# Substitutions in a minibinder against HdeB

The starting design is a 77-residue minibinder that rests mainly its first and third helices against the acid stress chaperone HdeB from Pseudovibrio. All structures here are modeled, and every effect on binding is a prediction drawn from them.

Target sequence: MRFLGITLALLLASGSSVYADEAATSKRDMSKLTCGEFLEMSAPDAVVTLFWIDGYLSSKDNAPVWDAETFVEHRDKLVKICTSEDAKGKFLFEEVEDLN

Starting design: QSASYFPKEEVFEIFEKMAAYLISLAKEFGVSEKGIKKLRRLFDKIEKEFFSGKDKVDYGEVVNKLLAAFLEVVYNN

Computed backbone of the complex, before any changes:
């Protein structure tokens, strides 16, 4: 069941003519993704979700920068934040923004 | 907005790093050597699609293509 959410977002991204509308819809959907939902994802889906959020934020900032060491550090911090007792309702998108 | 288009040299540097990391992850997730060869071929096609002849490249689209190829291979080995 958790795979359907991420697979659906990727299917929309792999869709043909409506990419811009799908990106806006995906951004809105991802902005409501909670830590609880993130922790229930498979590892591949979780990593892809973080890549997508990072790519979106980078394209808005007009200065794309990426390296694997920083990505891994942020991933580990997000898992730690999201596993804390009162974190289930936190929005993942906001937590990613705060790390930058 | 056109904020998603960047000089191809800048995007290509990131592409190489992301591709290498995604290959490493695919191995960690147990993808077979045959699957890793497929993933490299898909990444080579993405490279040719975006970085041959154009001055600026859609960063978000490159990342989306990398991620789609990665998931395809990871789930279908």

On binder helix 1, M18, Y21 and L22 gather around target F51, while I14, K17, M18 and Y21 meet target W66. Helix 3 covers target P44 and V48, and its Y75 hydrogen-bonds to target S42 and D45. Binder F6 and Y59 lean on the target loop at P64.

## Trial 1: L25→H + L71→D

L25→H + L71→D is predicted to weaken binding greatly. Binder position 25 loses target V47, and position 71 trades nonpolar contact with target P44 and V48 for a negative charge near target D45. The binder shifts, plausibly through both charge repulsion and lost packing.

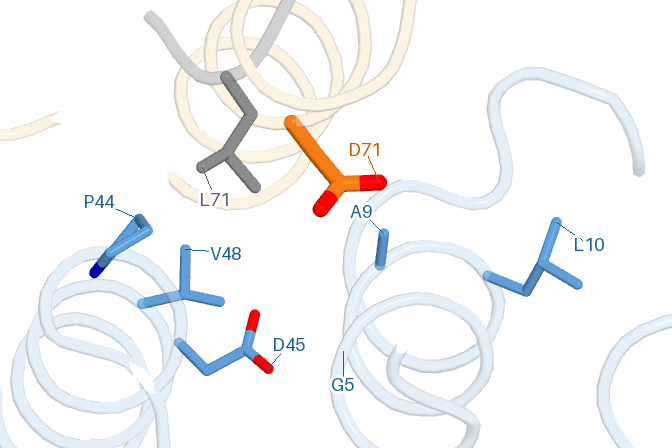
L71→D near target P44, D45 and V48, with the old side chain gray, the new one orange and target residues blue. Here and below, any dashes link polar atoms that lie close in one sampled model; the text counts only contacts that most of the models share.

## Trial 2: A3→Q + F6→M

The calculation disfavors A3→Q + F6→M. The glutamine only grazes target S59 and K60, while the methionine keeps target P64 but loses N62. A flat ring may suit this loop better than a flexible chain.

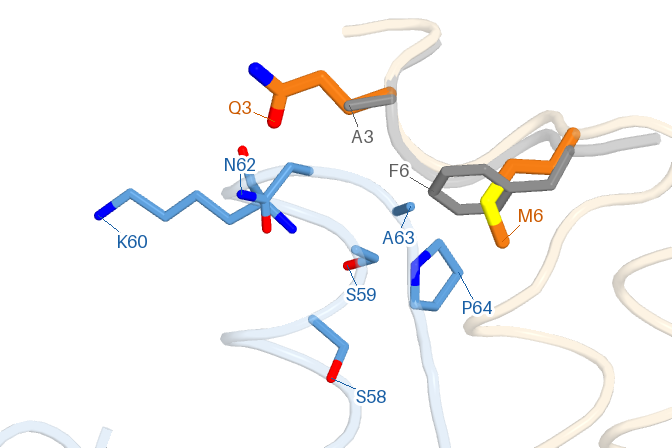
F6→M and A3→Q beside target S59, K60, N62 and P64.

## Trial 3: V63→G + L67→V + L71→Y

Predicted affinity falls sharply with V63→G + L67→V + L71→Y, all on helix 3. The glycine skims target F51, the valine keeps target V48 and F51 and adds W52, and the tyrosine holds V48 but loses P44. That loss, or a helix loosened by glycine, could be responsible.

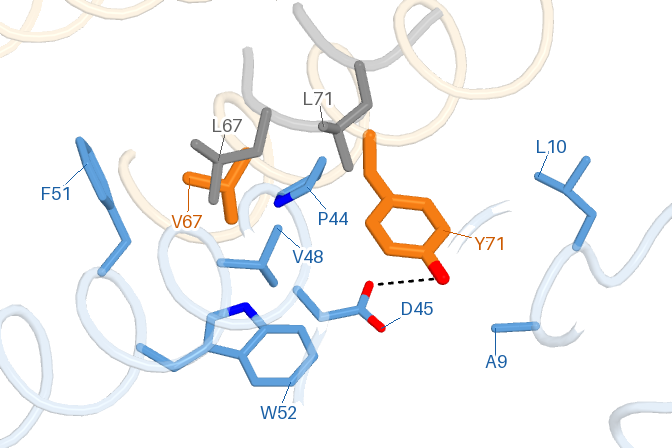
L67→V and L71→Y with target P44, V48, F51 and W52.

## Trial 4: Y21→V

Y21→V is strongly disfavored by the calculation. The binder's tyrosine spans target F51, W66, A68, F71 and V72, whereas valine reaches only the first two. Binder Y59 gains target G55 and S59, but this apparently cannot replace a ring that covers the whole hydrophobic patch.

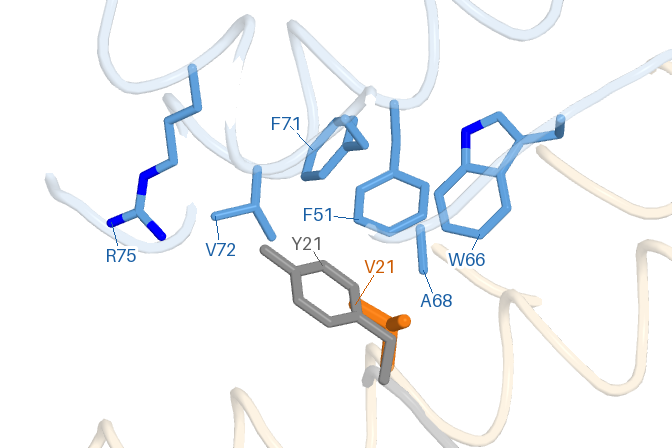
Y21→V among target F51, W66, A68, F71 and V72.

## Trial 5: M18→F

With M18→F, predicted affinity falls steeply. Methionine lies against target F51 and W66, but the variant cannot be placed reliably, so its contacts are unknown. A rigid ring may not fit where a flexible chain does.

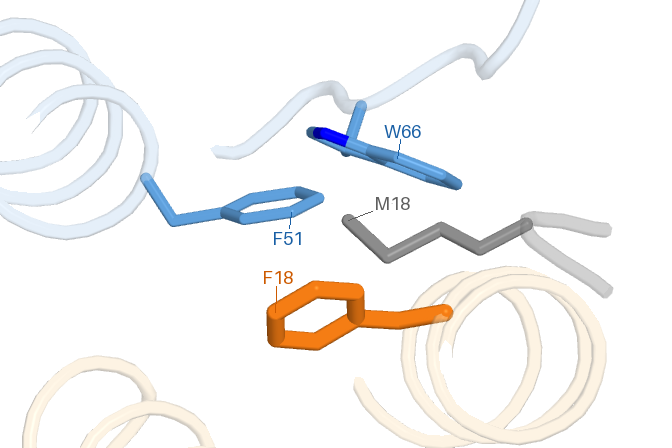
M18→F beside target F51 and W66.

## Trial 6: A3→T + M18→I + L71→Y

A3→T + M18→I + L71→Y is predicted to weaken binding substantially. Threonine brushes target N62, isoleucine retains target F51 and W66, and tyrosine gives up target P44 while hydrogen-bonding to D45. The binder moves and its Y21 loses target A68, suggesting a poorer overall fit despite the added bond.

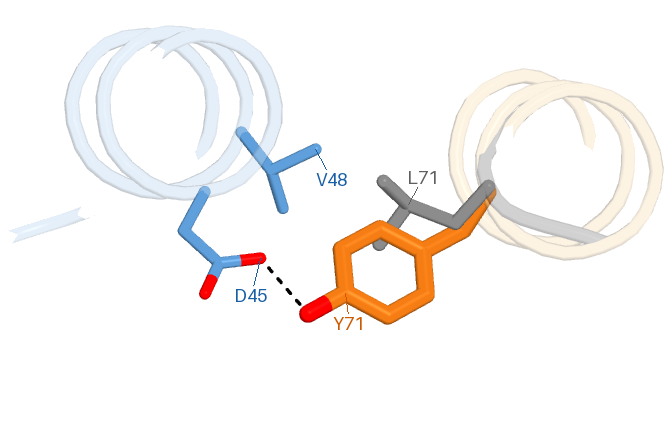
L71→Y near target D45 and V48, with the old binder overlaid on the new pose.

## Trial 7: F6→Y + K17→F

The calculation heavily disfavors F6→Y + K17→F. In the starting design, binder F6 touches target N62 and P64, and binder K17 lies against target W66. The variant has no dependable modeled placement, so contacts cannot explain the result.

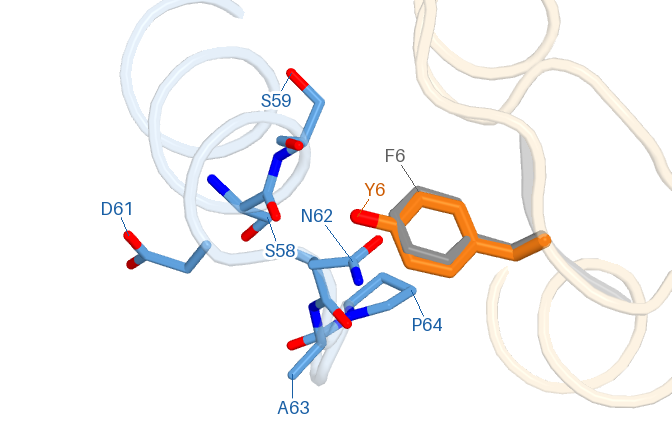
F6→Y near target S59, N62 and P64, with the variant overlaid on the earlier pose.

## Trial 8: Y21→F + S24→K + L67→G

Y21→F + S24→K + L67→G is predicted to strengthen binding and replaces the start as the running best. Phenylalanine keeps the tyrosine's partners, so the hydroxyl seems dispensable, and the lysine makes no lasting contact. Glycine leaves target F51 and scarcely reaches V48, but the binder resettles, bringing its V63 onto target F51 and its Y59 onto target G55. Removing leucine may let helix 3 seat differently, though no substitution is tested alone.

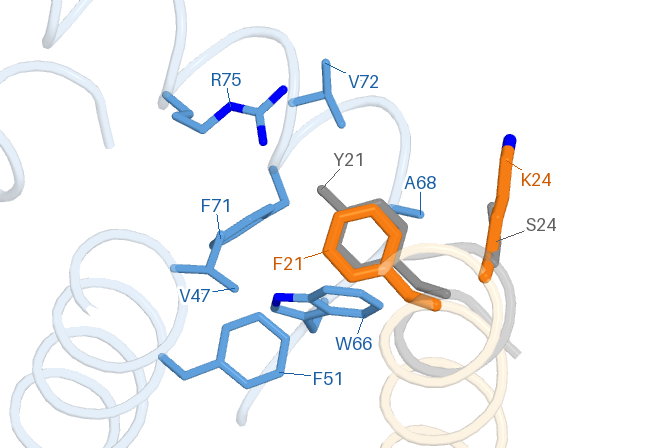
Y21→F and S24→K with target V47, F51, W66, F71 and V72.

## Trial 9: M18→V + F29→W + Y59→N

Predicted affinity falls far below the new running best with M18→V + F29→W + Y59→N. Valine and tryptophan keep their predecessors' partners, but asparagine loses the tyrosine's hydrogen bond to target D54 and its contact with G55, S58 and P64. The binder shifts, and other helix 3 contacts disappear, including binder F70 with target V48. A loosened helix 3 is one plausible cause.

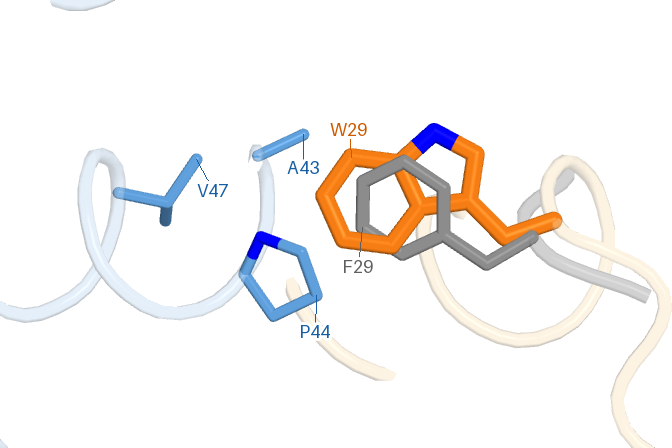
F29→W near target A43, P44 and V47, with the old binder overlaid on the new pose.

## Trial 10: G60→F

G60→F is favored by the calculation and carried forward. Where glycine makes no stable contact, the ring extends from helix 3 onto target W52, G55 and Y56. Covering this largely aromatic surface appears to outweigh losing binder Y59's contact with target G55 and binder N64's hydrogen bond to target W52.

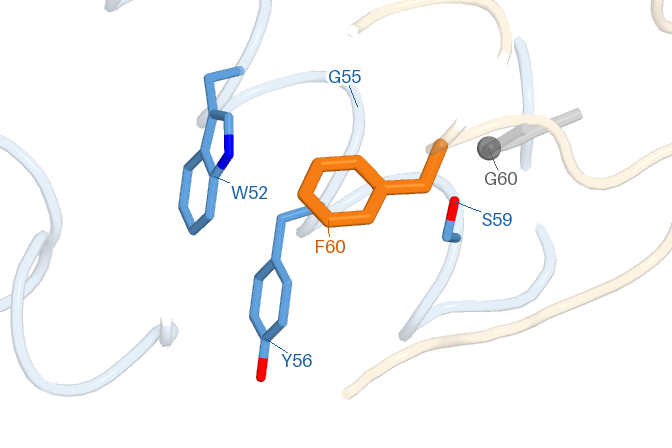
G60→F with target W52, G55, Y56 and S59.

## Trial 11: Y59→F + Y75→K

Y59→F + Y75→K is predicted to weaken binding severely. In the running best, binder Y59 rests on target S58 and P64, and binder Y75 hydrogen-bonds to target S42 and D45. Losing those bonds could matter, but the variant's placement is too uncertain to tell.

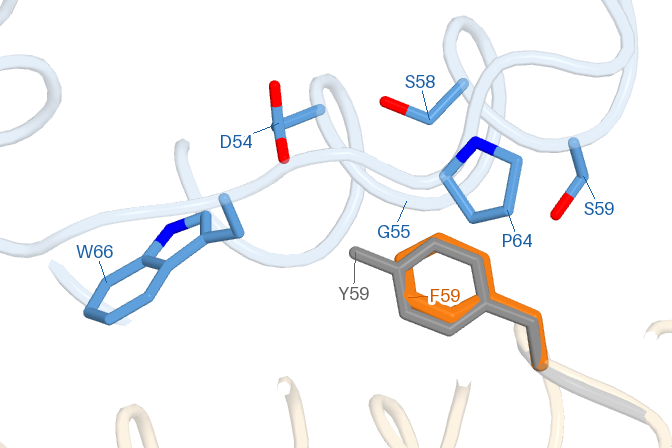
Y59→F near target D54, S58 and P64, with the variant overlaid on the earlier pose.

## Trial 12: F60→W + E72→V + Y75→S

With F60→W + E72→V + Y75→S, predicted affinity falls. Tryptophan keeps target G55 and Y56 but exchanges packing against W52 for a hydrogen bond to its backbone. Binder position 72 stays off the interface. Serine, much shorter than tyrosine, loses the bonds to target S42 and D45, a likely part of the cost.

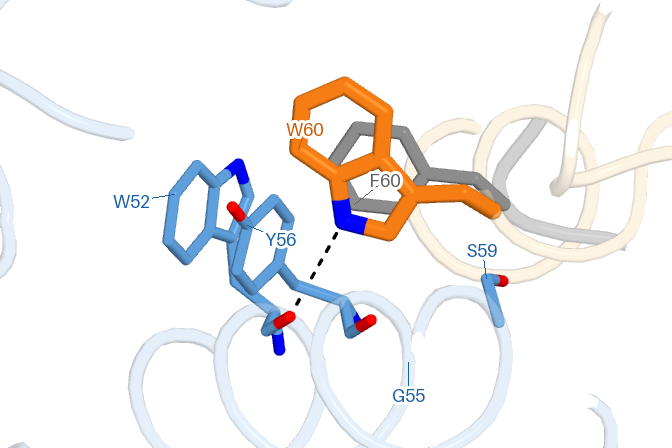
F60→W with target W52, G55, Y56 and S59.

## Trial 13: L22→F + L25→I + L71→P

L22→F + L25→I + L71→P is disfavored by the calculation. The helix 1 replacements keep target F51 and V47, respectively, while proline retains target V48 but loses P44. Despite some gains elsewhere, binder I14 also slips off target V65 and W66. Proline lacks a backbone hydrogen-bond donor and may distort helix 3.

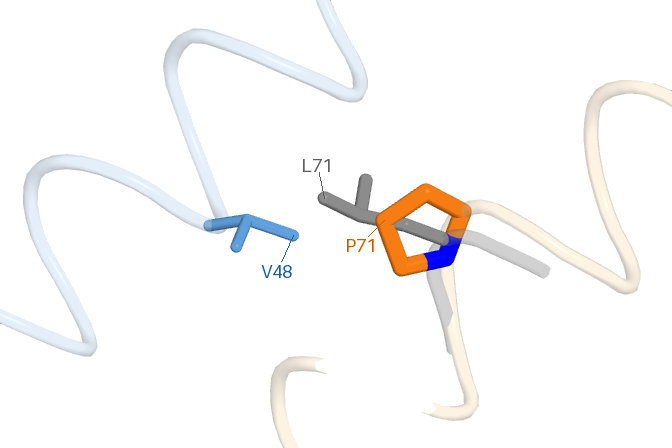
L71→P near target V48, with the old binder overlaid on the new pose.

## Trial 14: I14→S + F29→M

Predicted affinity rises with I14→S + F29→M, and both join the running best. Isoleucine's nonpolar contact with target P64, V65 and W66 gives way to serine's hydrogen bonds with the backbone of P64 and W66. Methionine keeps target A43 and P44, and binder V63 gains target G55. A small polar residue may suit the loop's accessible backbone, although either substitution could contribute.

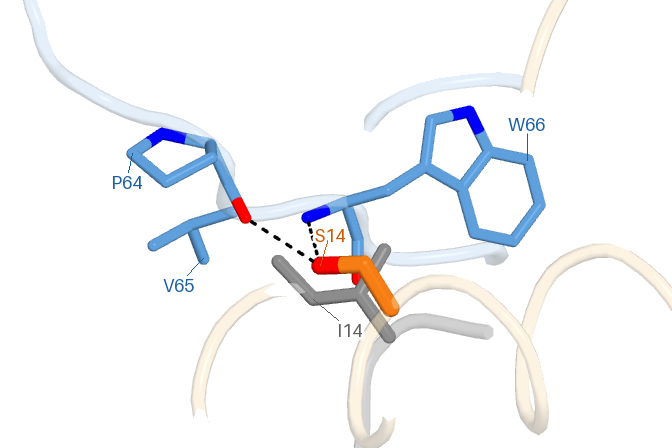
I14→S beside target P64, V65 and W66.

## Trial 15: S14→I + K17→W

The calculation strongly disfavors S14→I + K17→W. The restored isoleucine loses the backbone hydrogen bonds and touches only target P64, while tryptophan takes over lysine's contact with target W66. The binder shifts, perhaps because the two bulkier residues crowd the loop.

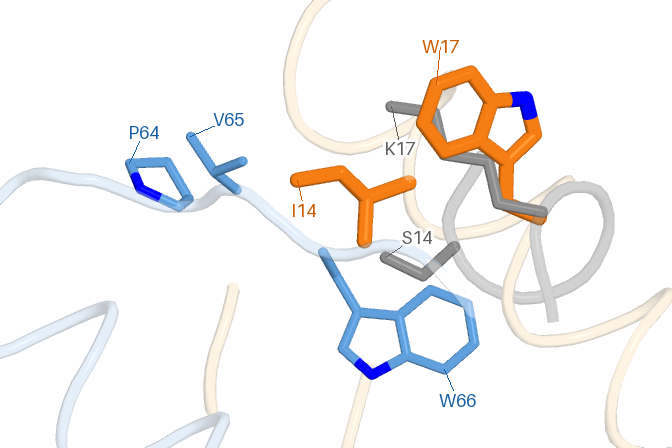
S14→I and K17→W beside target P64, V65 and W66.

## Trial 16: S2→N + S14→A + K45→E

S2→N + S14→A + K45→E leaves predicted affinity about level, and the running best stands. Binder positions 2 and 45 do not engage the target before or after. Alanine loses serine's hydrogen bonds and only brushes target P64 and W66, suggesting that small size matters more here than those bonds.

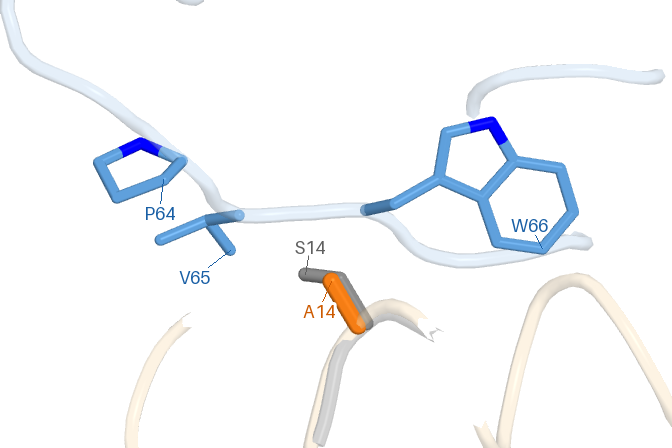
S14→A beside target P64, V65 and W66.

## The design with I14→S + Y21→F + S24→K + F29→M + G60→F + L67→G

The overall best comes from trial 14 and includes the substitutions of trials 8 and 10. Its interface is modeled with confidence, and its predicted affinity is far above that of the start.

Final design: QSASYFPKEEVFESFEKMAAFLIKLAKEMGVSEKGIKKLRRLFDKIEKEFFSGKDKVDYFEVVNKLGAAFLEVVYNN

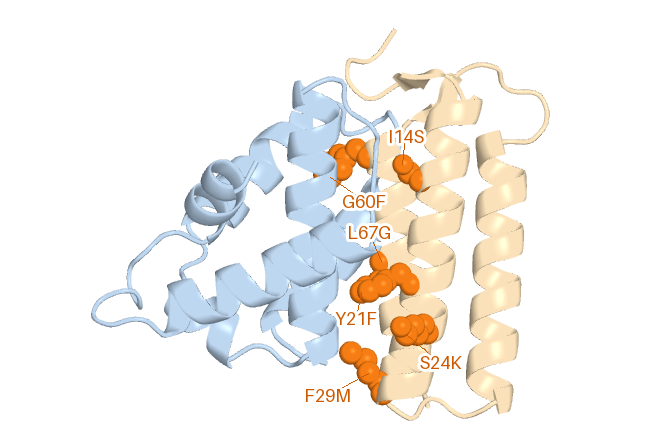
The whole final complex, with the target pale blue, the binder pale orange and side chains that differ from the start as orange spheres.

## What HdeB wants from a binder

The predictions favor a mostly hydrophobic interface centered on target F51 and W66. Single substitutions give the clearest guidance: an aromatic ring at binder position 21 that also reaches target A68, F71 and V72, methionine rather than phenylalanine at binder 18, and phenylalanine at binder 60 over target W52, G55 and Y56.

The other preferences come from combined substitutions and are less certain. Along the target's P64 loop, the calculation favors a small residue at binder 14, with binder F6, K17 and Y59 retained. Around target P44, it favors leucine at binder 71 and a tyrosine at binder 75 that bonds to target S42 and D45. Methionine at binder 29 and glycine at 67 both appear in favored variants.

The predictions argue against an acidic side chain near target D45, tyrosine or proline at binder 71, added bulk at 14 and 17, and short replacements for the rings at 21, 59 and 75.